# Mutating a nanobody against ribosome hibernation promoting factor

The target was ribosome hibernation promoting factor from Anaeromyxobacter.

Target sequence: MQVNITFRHLEPTEALKSHVKGRVEHVQRYIDRPSEAHAVLHVENLDHHAEITVKAGRFLLRGTARSADMYASIDQAADKIERQLKKHKEKLTNHYKSNGTPAPWAPVDVRHDVLDILEHPERPSHRVVKSKKFQARAMSVDEAILQLELLDAKFYVFQNAEDRAVNVVYRRDDGGFGLIEARPS

Starting nanobody, numbered sequentially along the chain: QVQLQESGGGLVQAGGSLRLSCAASGRTSDILAMGWFRQAPGKEREFVAAITSYSDYAKYVDSVKGRFTISRDNSKNTVYLEMNSLKPEDTAVYYCGATEKSFYYSLNPSNYDYWGQGTQVTVSS

The predicted pose of the binder on its target:
């Protein structure tokens, strides 16, 4: 497994690199394909944050954790990914055998901004505090729900394989899922 | 099913050294950590040291830090405890444990899934 590690506001050490690589190699045992992983380690105040992302075929799994100990945060983040691989073993195996979607449509670029609302009454405005870009992948609604769960995310933007429209699947407060469909008029 | 076999215990004078070995056999592929615990007569089993199966990261109880070193040889599925500058207070039965749980939980003996039979270490003055 190829493992890339990003350190932010924290000095890189070989001990941390070895710990990430070794723990993630154990996750590989639950993936029957070559895979790659990326870890982002950062410290904010006294909180040690670990975010690990593992690509397993066409799916991306994410685990995050924070604690007072970076080694613990790495292990907890990886534990979350391992649990998702075990929980969804059959679904992941079946989707590896799929030939995927029909011939690709035009790419759909997605920009996800996180905003901070400035509460100045004279000039109400907003500020972008995070921005991410990606392409909306073509998939079924069932695949999108699985991808949402594997990312442990609140929502997931994709192209619906049935109608070619951009859809968003999201997690409801009651633990269910919602689907937003956008159709041109 | 994992089986653990300790060796290397014995009688030694204060200031002396011993090396304990713990060989693991059976289905070891799911083991995430191995550790050493000790139990003196009339006391509960206490944590001594633990090491991950996947890195050189190790933890020690304060009373042995700087004197004991835990290491492993994955090719032999064996963990070692090098004990230097031994004191009479180190006298105990030393147990090797292995766990399939995260290393985060490796300091608590209740989180260990497998145990060896123990080896006696006696340090005389």

Binding was never measured; every structure and outcome here was predicted by computer.

## Step 1: Y57W and S102R

The binder's Tyr57 (CDR2) lay against target His19 and Tyr71, while its Ser102 (CDR3) hydrogen-bonded to target Asp79. Relative to the starting design, the first template, the predicted outcome of Y57W with S102R was a large loss. No reliable complex emerged. Either larger side chain may have crowded the interface.

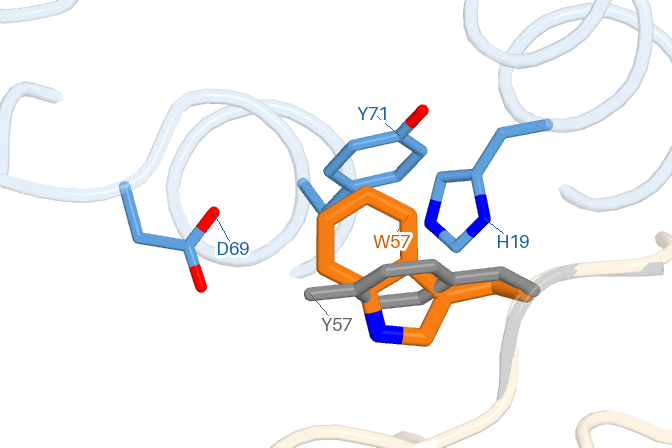
Y57W near target His19, Asp69 and Tyr71, overlaid on the template's pose, with the old side chain gray, the new one orange and target residues blue. Only one of the repeated predictions is pictured each time, with dashes for its possible hydrogen bonds; the discussion ignores those that don't recur across predictions.

## Step 2: S55H

The binder's Ser55 (CDR2) rested against target His19 and hydrogen-bonded to it. As a result of S55H, predicted affinity fell steeply, and the binder's placement became uncertain. An imidazole ring probably could not fit where the small hydroxyl had reached.

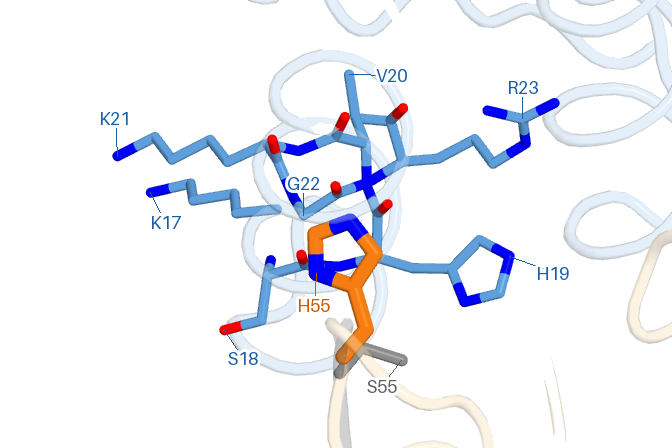
S55H near target Ser18, His19 and Gly22, overlaid on the template's pose.

## Step 3: L32E

The binder's Leu32 (CDR1) leaned on target His26. The L32E variant was predicted to engage the target far less strongly than the template did, and had no dependable binding geometry. Replacing a nonpolar contact with a carboxylate, which is costly to strip of water, was the likely cause.

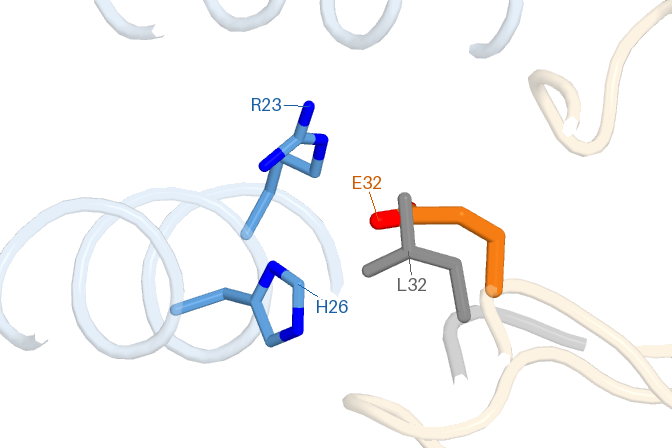
L32E with target Arg23 and His26.

## Step 4: S29N and Y57F

The binder's Ser29 (CDR1) hydrogen-bonded to target Arg29, and its Tyr57 lay against target His19 and Tyr71. Swapped into the template, S29N and Y57F severely impaired predicted binding. The complex could not be modelled with confidence. Phenylalanine kept the ring but lacked the hydroxyl; either that or the bulkier asparagine could have been responsible.

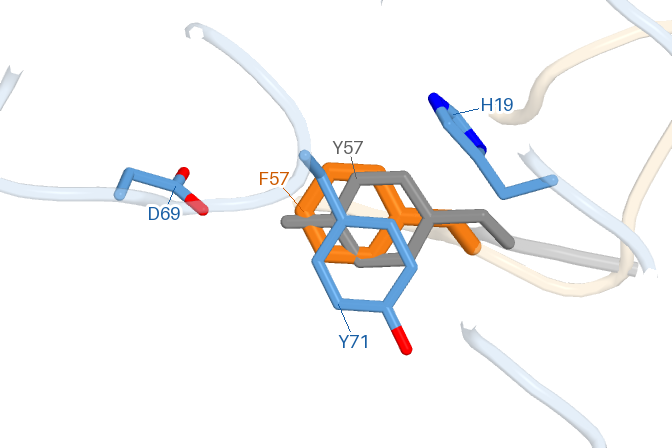
Y57F with target His19, Asp69 and Tyr71.

## Step 5: Y54L and F103P

The binder's Tyr54 (CDR2) nestled among target His19, Gly22, Arg23 and His26 and hydrogen-bonded to target Asp75, which the binder's Phe103 (CDR3) only grazed. Against the template, the computed outcome of Y54L with F103P was a heavy loss, with no trustworthy placement. Leucine may have filled the site poorly, or proline may have distorted CDR3.

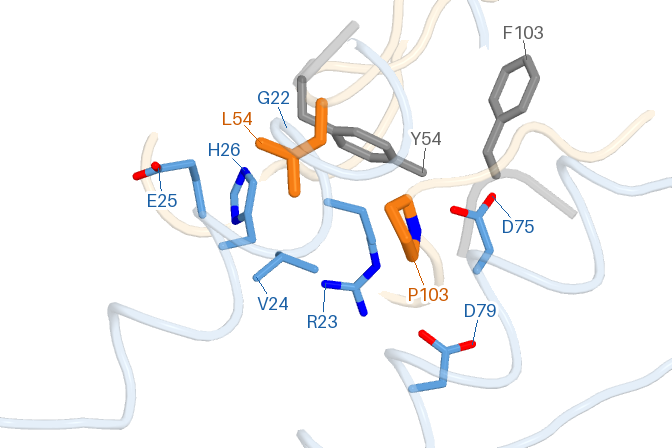
Y54L and F103P near target Arg23, His26, Asp75 and Asp79, overlaid on the template's pose.

## Step 6: Y54L

Y54L alone replaced the binder tyrosine that bridged the target's His19–His26 stretch and Asp75. Predicted affinity dropped far below the template's, again without a settled complex, so this mutation was damaging even without the proline. Leucine presumably could supply neither the broad, flat ring nor the hydrogen bond between the two target helices.

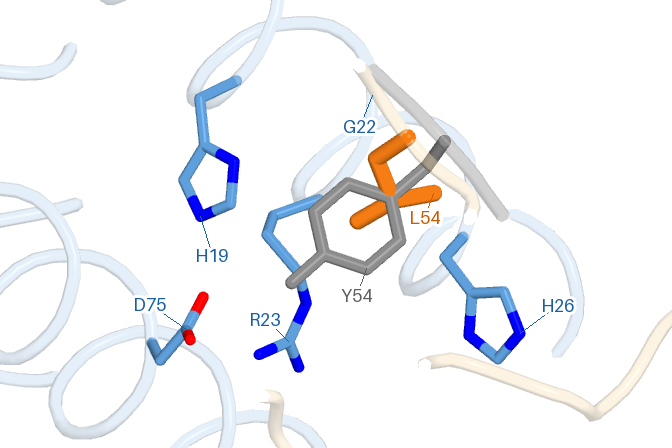
Y54L with target His19, Gly22, Arg23, His26 and Asp75.

## Step 7: K101R and F103Y

In CDR3, the binder's Lys101 had no lasting target contact, and Phe103 brushed target Asp75. The variant carrying K101R and F103Y was predicted to engage the target about as strongly as the template, which was retained. Neither new residue held a contact, suggesting that these peripheral positions tolerated conservative changes.

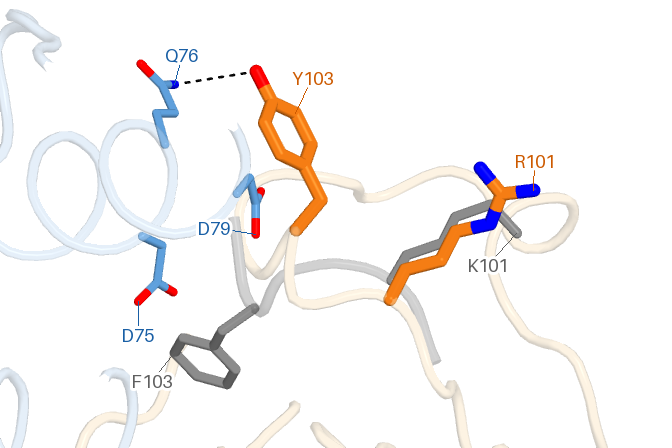
F103Y and K101R with target Asp75, Gln76 and Asp79.

## Step 8: I31T and S55A

The binder's Ile31 (CDR1) skimmed target His26, and its Ser55 hydrogen-bonded to target His19. Introduced into the template, I31T and S55A greatly weakened modelled binding and left the docking uncertain. Alanine's missing hydroxyl was a plausible cause, though I31T may have contributed.

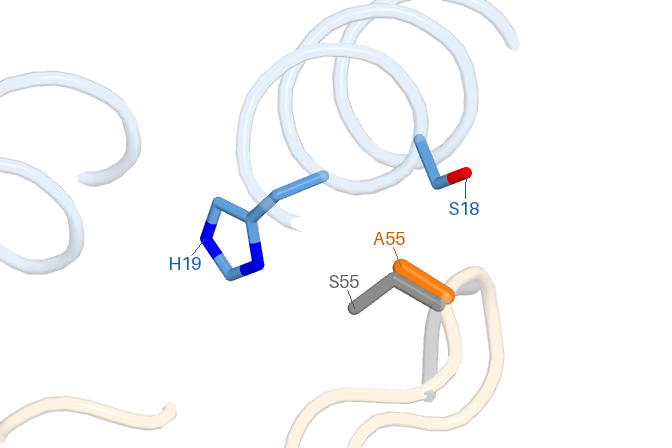
S55A near target Ser18 and His19, overlaid on the template's pose.

## Step 9: A33T and F103L

The binder's Ala33 (CDR1) made no persistent target contact, while Phe103 lightly touched target Asp75. Compared with the template, the predicted outcome of A33T with F103L was a gain, and this variant became the template.

Thr33 also lacked a steady contact and Leu103 only grazed Asp75, but the binder's Ser102 now packed against that aspartate. The loops may have settled more favorably, although neither mutation could be credited individually.

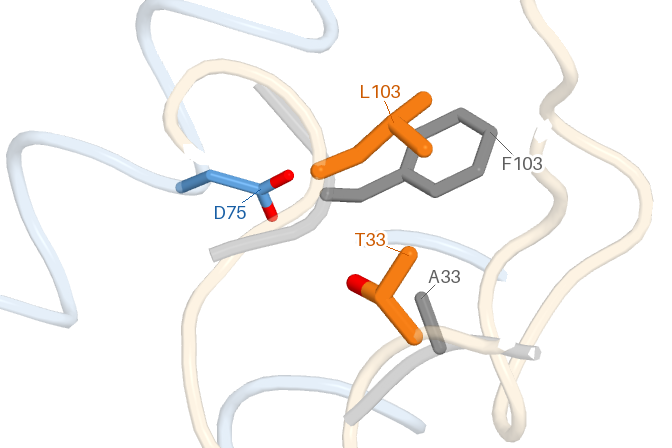
F103L and A33T with target Asp75.

## Step 10: Y57F and S102G

In the new template, binder Tyr57 lay against target His19 and Tyr71 and hydrogen-bonded to Asp69. Binder Ser102 touched target Asp75 and hydrogen-bonded to Asp79. With Y57F and S102G, predicted affinity decreased sharply, and no convincing complex formed. Each mutation removed a hydroxyl suited to an aspartate, and glycine may also have loosened CDR3; their effects could not be separated.

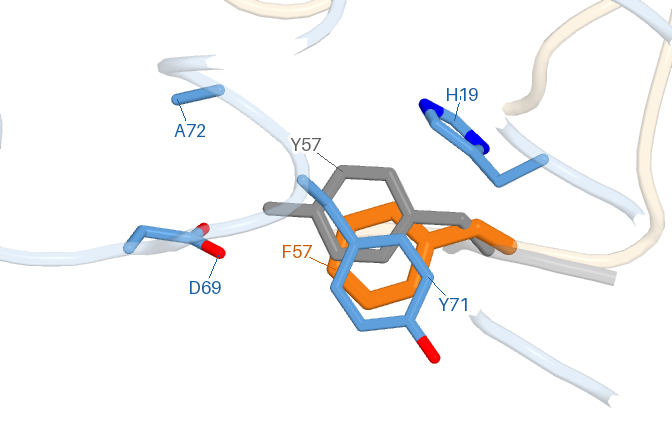
Y57F with target His19, Asp69, Tyr71 and Ala72.

## Step 11: T99S and N108D

Neither Thr99 nor Asn108, in the binder's CDR3, touched the target consistently. The variant with T99S and N108D was predicted to bind less strongly than the template. The new residues made no steady contacts either, but the salt bridge from binder Lys59 to target Asp69 disappeared. The effect was probably indirect, perhaps through loop shape or the added negative charge.

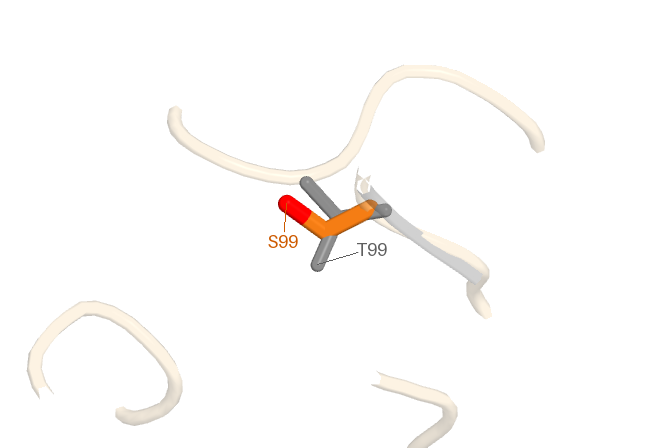
T99S, with no target residue close enough to be drawn.

## Step 12: T52S and T99D

The binder's Thr52 (CDR2) made glancing contact with target His19, and Thr99 had no stable target partner. Placed in the template, T52S and T99D badly impaired computed binding, leaving the binder's position unresolved. The original contacts did not explain this; one or both threonines may have supported the loops.

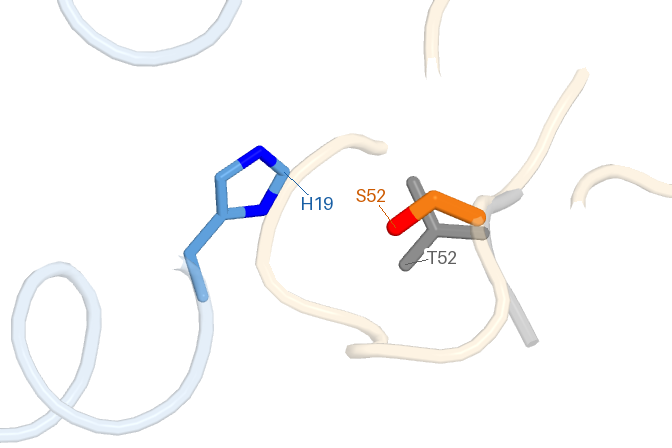
T52S near target His19, overlaid on the template's pose.

## Step 13: S55Q

S55Q replaced the binder serine that touched and hydrogen-bonded to target His19. The predicted outcome, relative to the template, was a large loss, with no credible docking. Glutamine can form hydrogen bonds but is much longer. Together with the histidine and alanine variants, this suggested a need for both small size and a hydroxyl.

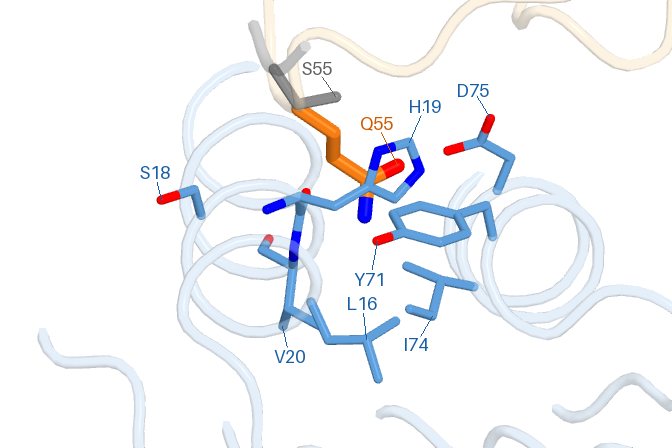
S55Q near target His19, Tyr71 and Asp75, overlaid on the template's pose.

## Step 14: Y105E

The binder's Tyr105 (CDR3) made only marginal contact with target Asp79. As a result of Y105E, predicted affinity increased greatly, and the variant became the template.

Glu105 sat close to Asp79, a pairing of like charges that would ordinarily repel, so the contacts did not explain the gain. Removing a bulky ring may have let CDR3 sit better, but this remained conjecture.

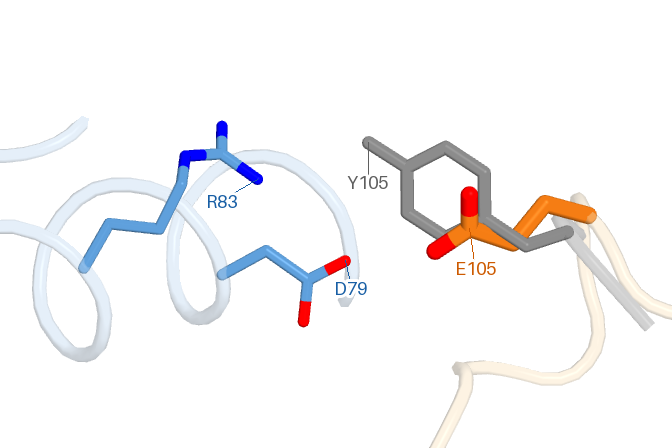
Y105E with target Asp79 and Arg83.

## Step 15: Y104S

The binder's Tyr104 (CDR3) covered target Ala72, Asp75 and Gln76 and hydrogen-bonded to Asp79. The Y104S variant was predicted to engage the target much less strongly than the template did. Ser104 reached only Ala72, and a hydrogen bond gained between binder Ser53 and target His26 did not compensate. Serine evidently lacked the area to cover the helix and the reach to bring its hydroxyl to Asp79.

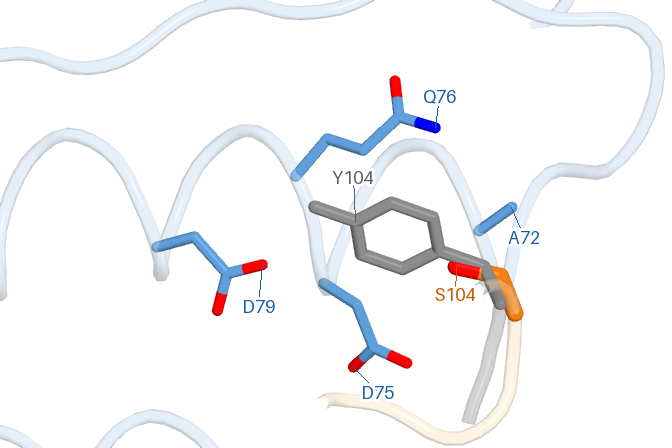
Y104S with target Ala72, Asp75, Gln76 and Asp79.

## Step 16: S102W

The binder's Ser102 sat against target Asp75 and hydrogen-bonded to Asp79. Swapped into the template, S102W strongly impaired predicted binding, and no reliable arrangement was found. The indole was probably too bulky. The arginine and glycine variants, though each carried another mutation, were also consistent with a preference for a small hydrogen-bond donor.

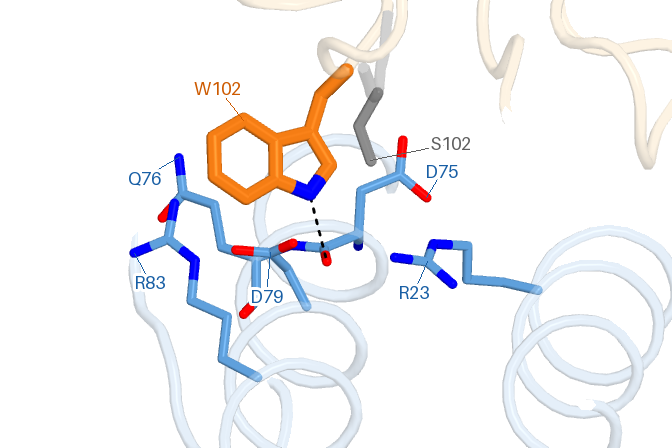
S102W with target Arg23, Asp75, Gln76, Asp79 and Arg83.

## The resulting design and its lessons

The best design, from step 14, carried A33T, F103L and Y105E. It was predicted to bind far better than the starting nanobody, through a confidently modelled interface.

Final sequence: QVQLQESGGGLVQAGGSLRLSCAASGRTSDILTMGWFRQAPGKEREFVAAITSYSDYAKYVDSVKGRFTISRDNSKNTVYLEMNSLKPEDTAVYYCGATEKSLYESLNPSNYDYWGQGTQVTVSS

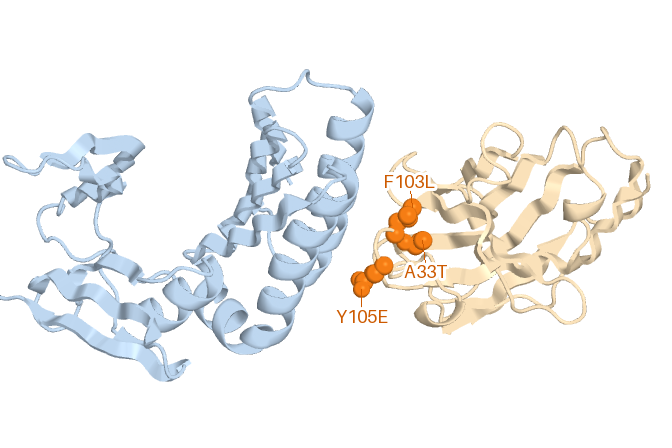
The final complex, with the target pale blue, the binder pale orange and side chains that differ from the start as orange spheres.

The predictions favored binder tyrosines that combined broad packing with a hydrogen bond to a target aspartate: Tyr54 between His19–His26 and Asp75, and Tyr104 across Ala72–Asp79. Tyr57 played a similar role at target His19, Tyr71 and Asp69, though it was never mutated alone. Small hydroxyl side chains were preferred at binder position 55, facing target His19, and position 102, facing target Asp79. Around this core, binder Leu32 provided a nonpolar contact with target His26, Ser29 a backbone hydrogen bond to target Arg29, and Lys59 a salt bridge to target Asp69.

The predictions argued against enlarging Ser55 or Ser102, removing the rings of Tyr54 or Tyr104, or placing an acid at binder position 32. They also advised caution with supporting residues such as Thr52 and Thr99. The gains came from positions with little or no direct contact, so the predictions favored preserving the core and varying its edges, with Thr33 and Leu103 as a pair and glutamate at 105.